# Mutations in a nanobody directed at a helical face of FliS

The site on the flagellar export chaperone FliS from *Desulfuribacillus alkaliarsenatis* mixes exposed nonpolar side chains with glutamates, glutamines and lysines, spread over helices and their adjoining loops. The chemical problem for a binder is to cover the nonpolar surface while leaving the polar groups access to water or to a partner.

Target sequence: MTATPEELTLLLYGGAVKFMKQTIACMKANNITEANTANQRAQAIFEELMCSLDQEGQPEMSQQLYNLYEYINYSLVDANIKKDPQIIEQMIEFTNELRSTWQEAIKLVRTKK

Starting nanobody (VHH): QVQLVESGGGLVQAGGSLRLSCAASGSTSSITVTGWYRQAPGKERELVAAIADFGNITYYADSVKGRFTISRDNAKNTVYLQMNSLKPEDTAVYYCAAVLKGEDDLYWGQGTQVTVSS

Modelled complex:
Amino acid sequence: MTATPEELTLLLYGGAVKFMKQTIACMKANNITEANTANQRAQAIFEELMCSLDQEGQPEMSQQLYNLYEYINYSLVDANIKKDPQIIEQMIEFTNELRSTWQEAIKLVRTKK
Amino acid sequence: QVQLVESGGGLVQAGGSLRLSCAASGSTSSITVTGWYRQAPGKERELVAAIADFGNITYYADSVKGRFTISRDNAKNTVYLQMNSLKPEDTAVYYCAAVLKGEDDLYWGQGTQVTVSS
């Protein structure tokens, strides 16, 4: 048994939020090395999401999602440079909006009649 | 509660264009995703295109890619379906539907007829 592509995407969003929360916790504890590691793990999740986009099947959606993921990764890098957990809080909120949108969009796909 | 009203359907010759509108009223700030469906006689209703409020992320069914464009005007609480290069097989009743945050069921419009003649 394997997760569907939609389920895998939701799991990846959850993992990214987890690593972003870890980054904040490490920053507040002045644990710079562990904050950098957690931040890089969050970025790697968005890189994986970008690499998995179906540009041939859904070119418009793929570009739109790519732009959103790129914005998040840019912001995570910026937060690390500035040592600013507030930027990461904003990215958690942004990612949760993506997660919620994906969950709601699945309802459309499942409604065939 | 949300109410959806479709407009813009009609009769058009193959190769022509139509623009459908889905105007939303009520608790419109709760709408997360809006979709256009169509149902041809004797067939099941199928999702044609969708647009998410967050990020204006768009989806298109294979049968309409490159020909149909979904868009949203937030100021008017209206979602549009621009249908170009219409074919007789696009003939159907077109429905808009909205997903509201936290609700399991969709809200549906009453539908608008699109007829494409040869």

Residues are numbered sequentially along each chain, not by an antibody convention. All structures and binding effects here are computed rather than measured, and may be mistaken. Each step mutates the binder and is compared with the running best, initially the starting nanobody.

## Step 1: T32A

Binder T32, in CDR1, rests against target E104. The T32A variant is predicted to be no different from the running best in binding, and is not kept. Alanine still touches target E104, and binder D104 gains a salt bridge to target K107. The threonine hydroxyl appears dispensable.

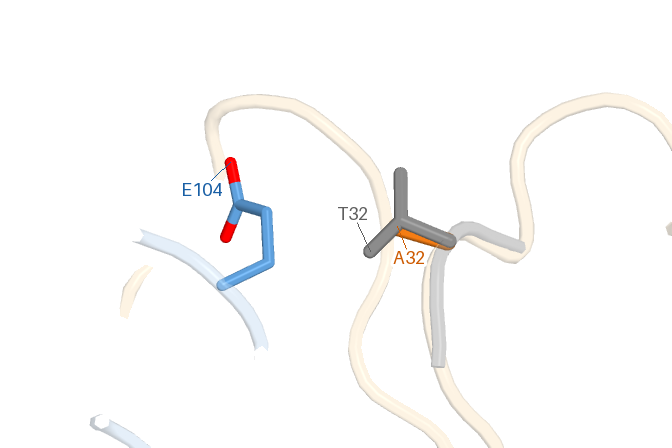
T32A beside target E104, with the old side chain in gray, the new one in orange and target residues in blue. Here and below, any dashes link polar atoms that lie close in one sampled model; some don't hold up in repeat predictions, and the text doesn't count them.

## Step 2: I57E

Binder I57, in CDR2, lies against target M61, L65 and L68. Predicted affinity following I57E decreases sharply relative to the running best. The variant cannot be placed reliably on the target. A plausible cause is the cost of stripping water from a carboxylate among nonpolar side chains.

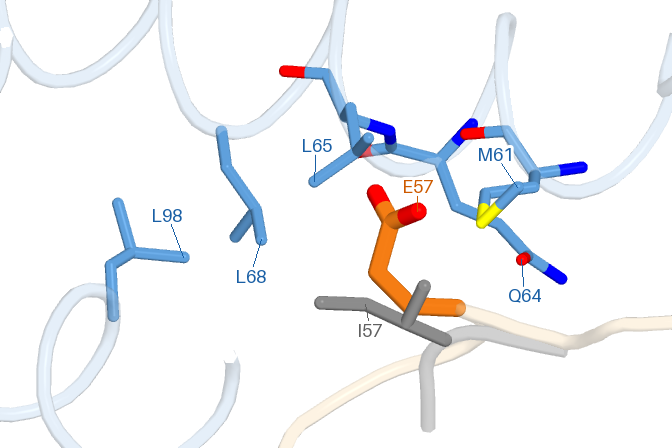
I57E, laid onto the earlier design's pose, with target M61, Q64, L65, L68 and L98.

## Step 3: T32Y

T32Y replaces the binder threonine next to target E104 with an aromatic residue. In the model, this variant probably binds much worse. Tyrosine touches target S100 and E104, and the binder D104 salt bridge to target K107 appears again. However, binder G102 loses its backbone hydrogen bond to target E104, and binder W108 leaves target T111. Since alanine is tolerated, the ring may simply be too large.

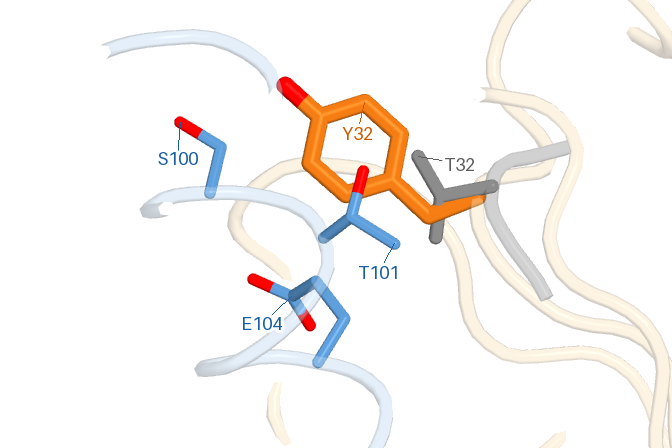
T32Y with target S100, T101 and E104.

## Step 4: I57L

I57L exchanges the binder isoleucine on target M61, L65 and L68 for its isomer. Engineered into the running best, the mutation is predicted to loosen binding. Leucine contacts target Q64 and L65 instead, giving up M61 and L68, and binder W108 loses target T111. This patch seems to select for shape as well as hydrophobicity.

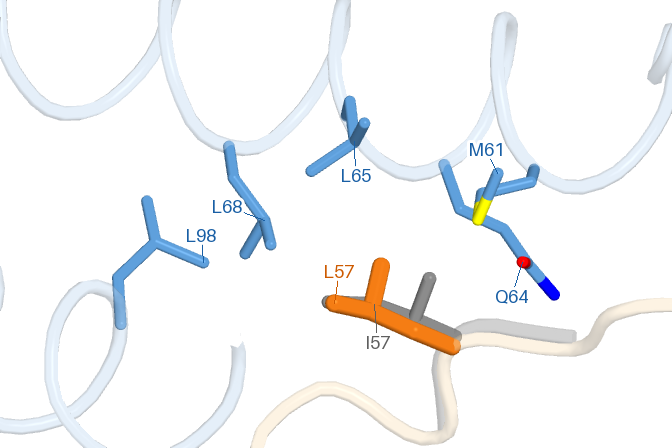
I57L with target M61, Q64, L65, L68 and L98.

## Step 5: G55K

Binder G55, in CDR2, only grazes target L68. The G55K variant is a stronger predicted binder and becomes the running best. Lysine lies against target L68 and F94, although binder I57 loses contact with target L65. No salt bridge appears, so the benefit likely comes from the lysine methylenes covering nonpolar surface that glycine leaves open.

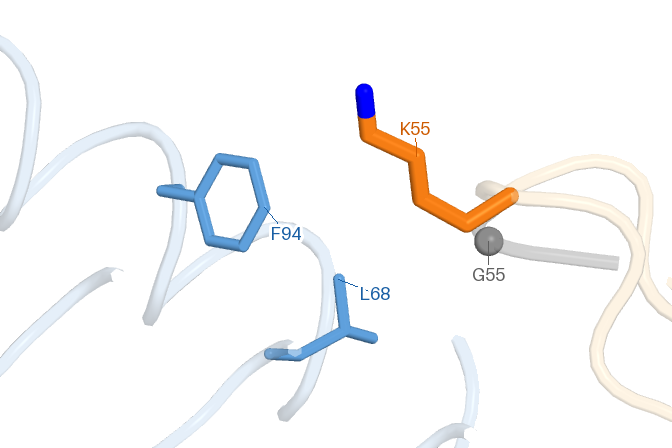
G55K with target L68 and F94.

## Step 6: F54M

Binder F54, in CDR2, sits against target F94, E97 and L98. With the running best as reference, computed affinity decreases following F54M. Methionine keeps these neighbors and adds target T101, while binder L47 meets target L108. The contacts alone do not explain the loss; a flexible chain may fill this space less well than a flat, rigid ring.

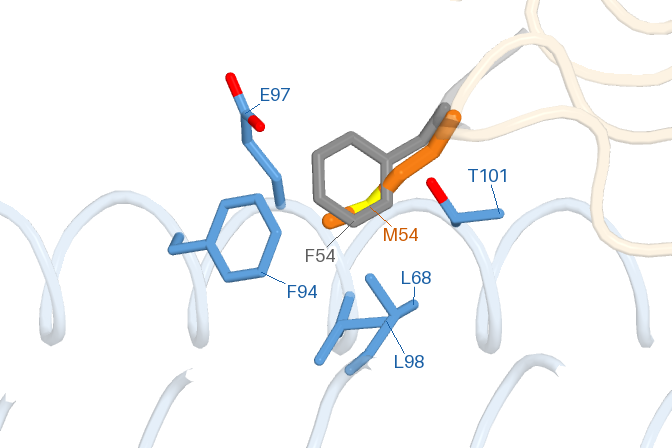
F54M with target L68, F94, E97, L98 and T101.

## Step 7: F54R and T58L

F54R removes the binder ring from target F94, E97 and L98. T58L, also in CDR2, replaces a threonine that hydrogen-bonds to target Q64 through both backbone and side chain. The double variant probably binds far worse, by prediction, and no dependable model of its complex emerges. Arginine may be poorly suited to a largely nonpolar patch, but the two effects cannot be separated.

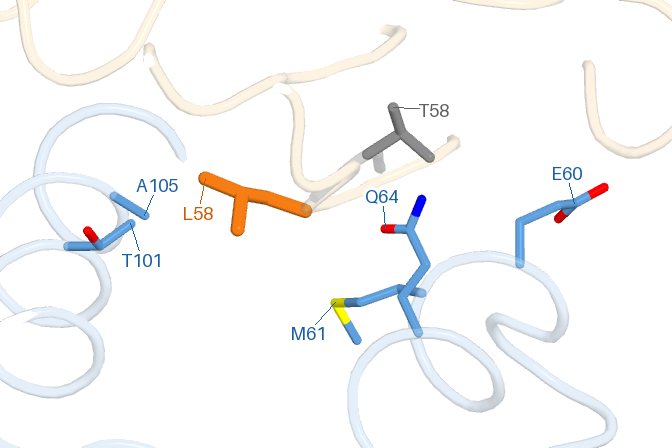
T58L with target E60, M61, Q64, T101 and A105.

## Step 8: F54R and I57V

Here F54R, facing target F94, E97 and L98, is paired with I57V, which shortens the binder residue on target M61 and L68. Together the mutations are predicted to loosen binding greatly. The binding orientation is again uncertain. F54R is common to both pairs and is therefore the likelier cause, though it is not tested alone.

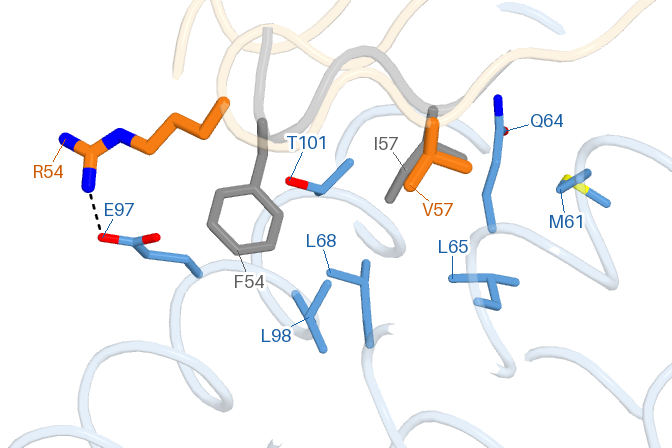
I57V and F54R with target M61, Q64, L65, L68, E97, L98 and T101.

## Step 9: Y59Q

Binder Y59, in CDR2, leans on Q58 in a target loop. The Y59Q variant is modelled as a weaker binder than the running best. Glutamine still touches target Q58, so the identity of the partner does not account for the change. The tyrosine ring may offer a broader, more rigid surface.

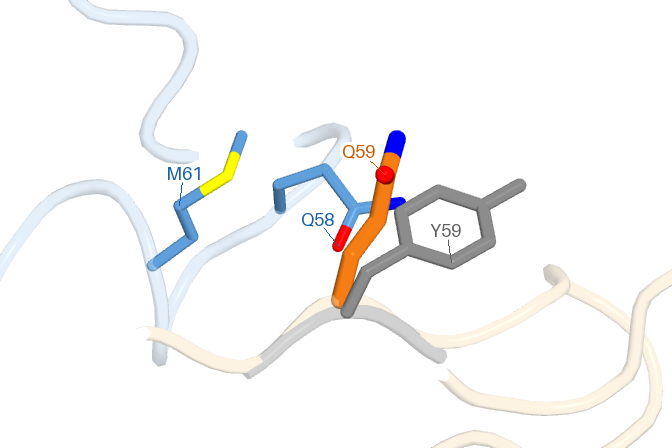
Y59Q with target Q58 and M61.

## Step 10: L100V

Binder L100, in CDR3, makes only marginal contact with target E104 and K107. Predicted affinity is maintained following L100V, and the running best is unchanged. Valine is just as peripheral, which suggests that neither side chain contributes much directly.

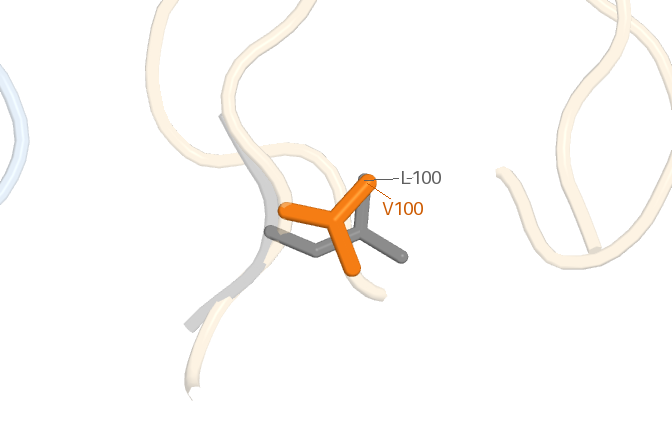
L100V, with no target residue close enough to be drawn.

## Step 11: T58V

T58V swaps the hydroxyl of binder T58 for a methyl group, at a residue whose side chain and backbone both hydrogen-bond to target Q64. The model indicates that this variant probably binds better, and it becomes the running best. Valine retains the backbone bond and packs against target E60. A side-chain hydrogen bond that competes with water can be worth little, and the new packing may outweigh it.

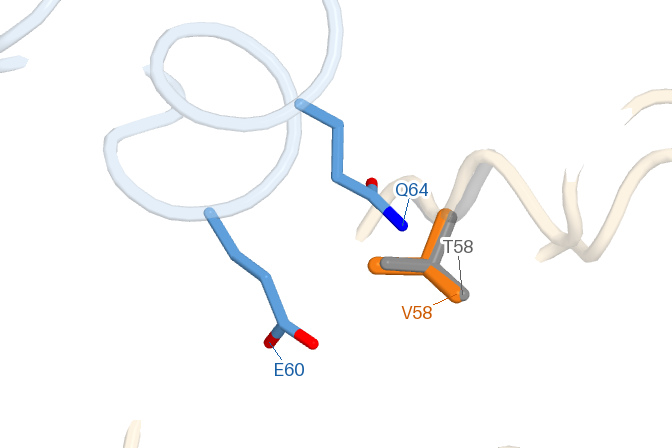
T58V with target E60 and Q64.

## Step 12: L100V with V58 in place

L100V again shortens the binder leucine at the fringe of target E104 and K107. Introduced into the updated running best, it is predicted to preserve binding and is not adopted. Valine remains on the margin, and binder W108 loses target T111 at no evident cost.

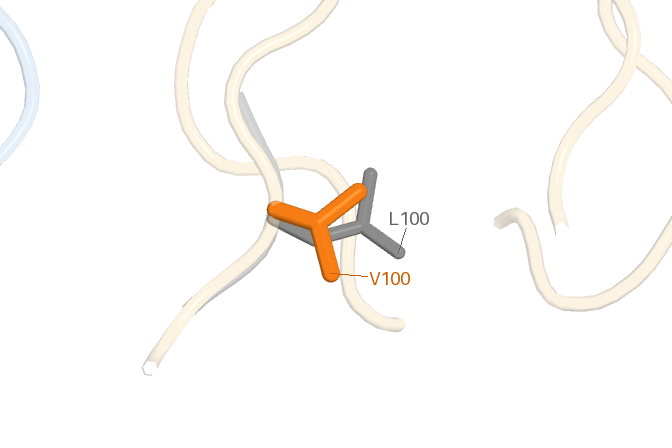
L100V, with no target residue near enough to appear.

## Step 13: A52V

Binder A52, in CDR2, just brushes target T101. The A52V variant is predicted to be a much weaker binder than the running best. Valine now packs against target T101, with no other contact changing. The contacts leave the penalty unexplained, although a branched side chain may crowd a space suited to a methyl group.

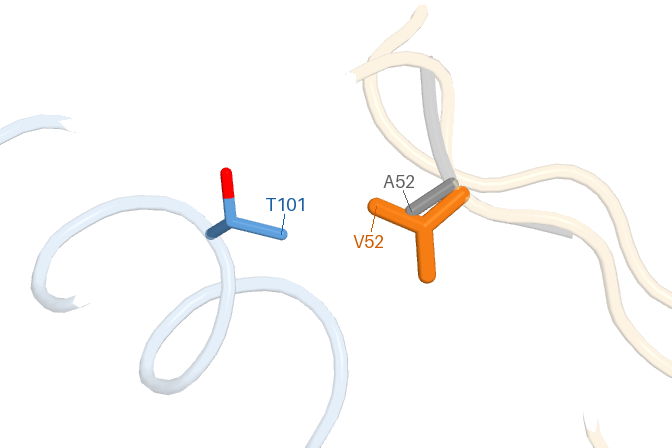
A52V with target T101.

## Step 14: T32H and V99D

T32H alters the binder residue beside target E104, and V99D alters a CDR3 valine resting on target E104, K107 and L108. Computed affinity falls steeply relative to the running best. Histidine touches target S100 and E104, as tyrosine does in step 3. Aspartate forms a salt bridge with target K107 but lies close to the like charge of target E104. Binder V33, Y37 and W108 lose their packing on target A105, L108 and T111, respectively. Crowding, repulsion or both could be responsible.

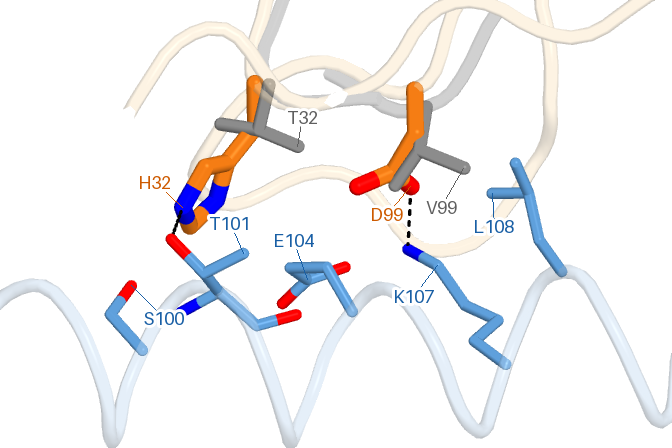
V99D and T32H with target S100, T101, E104, K107 and L108.

## Step 15: F54H

F54H places a smaller, polar ring where binder F54 meets target F94, E97 and L98. This variant probably binds much worse, according to the prediction, and has no well-defined position on the target. Taken with F54M, the result suggests that the patch needs a side chain that is both aromatic and nonpolar.

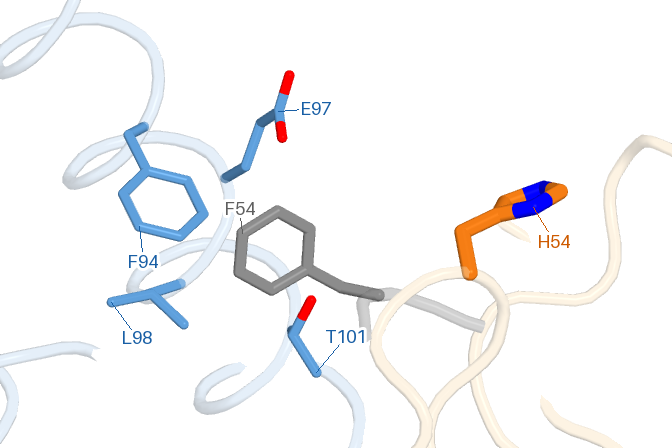
F54H with target F94, E97, L98 and T101.

## Step 16: V33M and F54T

Binder V33, in CDR1, contacts target E104, A105 and L108, while binder F54 covers target F94, E97 and L98. Engineered into the running best, V33M and F54T loosen predicted binding greatly. Methionine keeps target A105 and L108 but loses E104. Threonine hydrogen-bonds to target T101 and gives up the ring's packing. Loss of the ring would fit the earlier results, but V33M may contribute too.

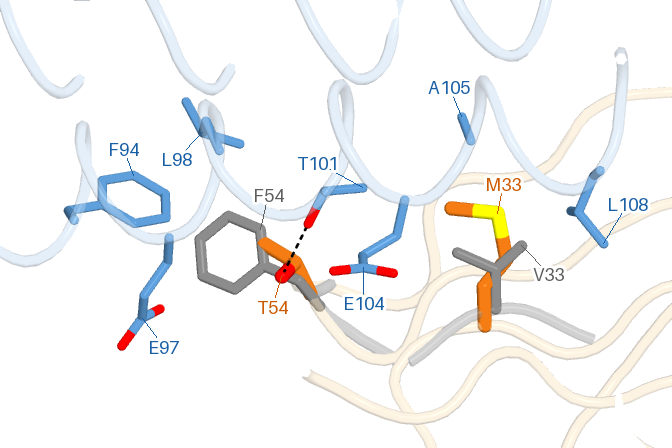
V33M and F54T with target F94, E97, L98, T101, E104, A105 and L108.

## Step 17: V99A and L100V

Both mutations trim CDR3, where binder V99 rests on target E104, K107 and L108, and binder L100 skims target E104 and K107. The double variant is a stronger predicted binder, and both mutations enter the running best. Alanine makes only light contact, the V100 backbone hydrogen-bonds to target K107, and binder L47 packs against target L108. Less bulk may let the loop settle more favorably. Because L100V alone is neutral, V99A appears to matter, either by itself or in combination.

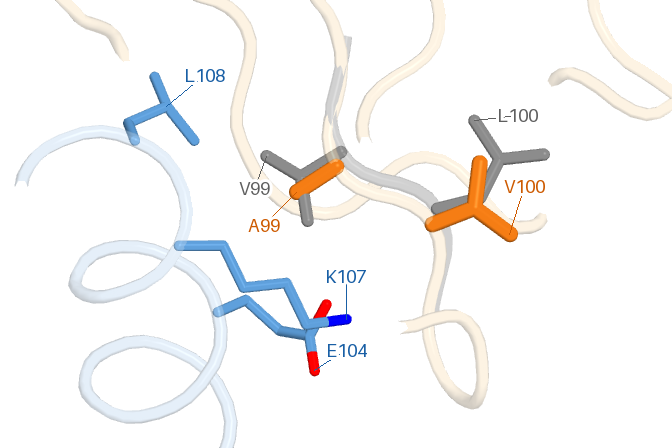
V99A and L100V with target E104, K107 and L108.

## Step 18: K101R and D104E

In CDR3, binder K101 lightly touches target S100 and E104, and binder D104 lightly touches target K107. Following K101R and D104E, predicted affinity is maintained, and neither is carried forward. Arginine forms a salt bridge with target E97 and a hydrogen bond to target S100. The new glutamate stays peripheral, and binder W108 loses target T111. The added polar bonds may only repay the cost of displacing water.

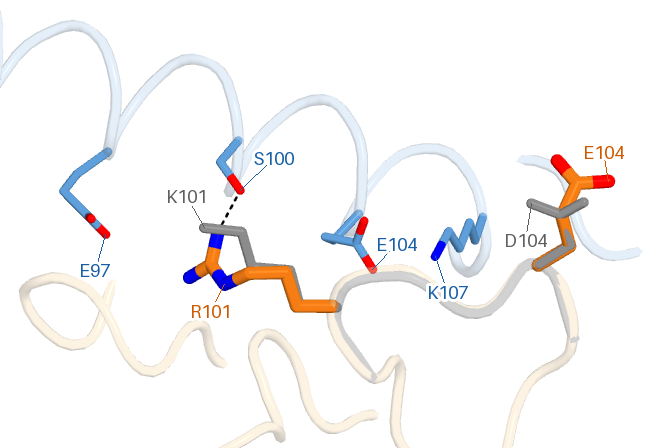
K101R and D104E with target E97, S100, E104 and K107.

## Step 19: K101R

K101R alone replaces the binder lysine at the edge of target S100 and E104. In the model, the variant probably binds about equally, so the running best stands. Arginine now only grazes target E97, S100 and E104, which suggests that the salt bridge of step 18 is not a stable feature.

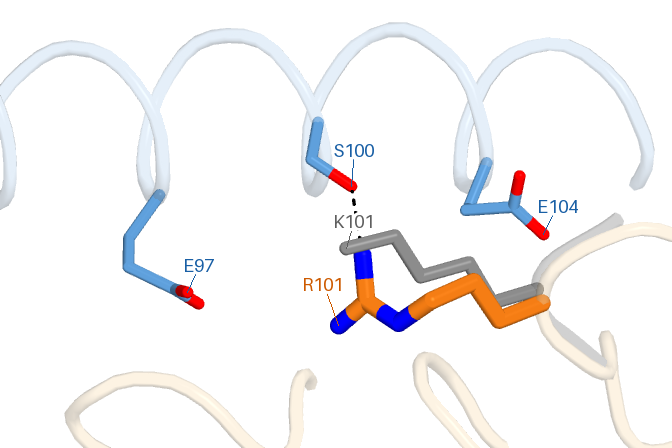
K101R with target E97, S100 and E104.

## The design with G55K, T58V, V99A and L100V

The best design overall carries these four mutations. It is predicted to bind far better than the starting nanobody, and its interface is modelled with confidence.

Final sequence: QVQLVESGGGLVQAGGSLRLSCAASGSTSSITVTGWYRQAPGKERELVAAIADFKNIVYYADSVKGRFTISRDNAKNTVYLQMNSLKPEDTAVYYCAAAVKGEDDLYWGQGTQVTVSS

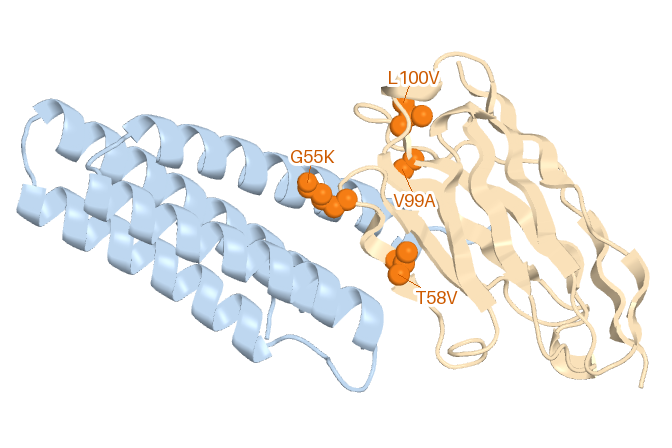
The whole final complex, with the target in pale blue, the binder in pale orange and side chains that differ from the start as orange spheres.

## What this target wants from a binder

The predictions favor closely fitted CDR2 packing on the target's nonpolar patch. Binder position 54 prefers phenylalanine against target F94, E97 and L98, and position 57 prefers isoleucine against target M61 and L68. At position 55, the long side chain of lysine extends coverage over target L68 and F94. Binder position 58 favors valine against target E60, with its backbone bonded to target Q64, and position 59 favors tyrosine over glutamine against target Q58.

A second region centers on target L108, which is contacted by binder V33, Y37, L47 and L106, while the backbones of binder V100 and E103 hydrogen-bond to target K107. Here the predictions favor small side chains: threonine or alanine at binder position 32, and alanine at 99 together with valine at 100. Binder position 101 accepts lysine or arginine.

The models disfavor added bulk at binder positions 32 and 52, polar or charged replacements at 54 and 57, and even methionine or leucine, respectively, at those two positions. An acidic residue at binder position 99, close to target E104, is also suspect, although it is tested only in a pair. No variant that gains a salt bridge improves predicted binding; the gains accompany better nonpolar coverage and a trimmed CDR3.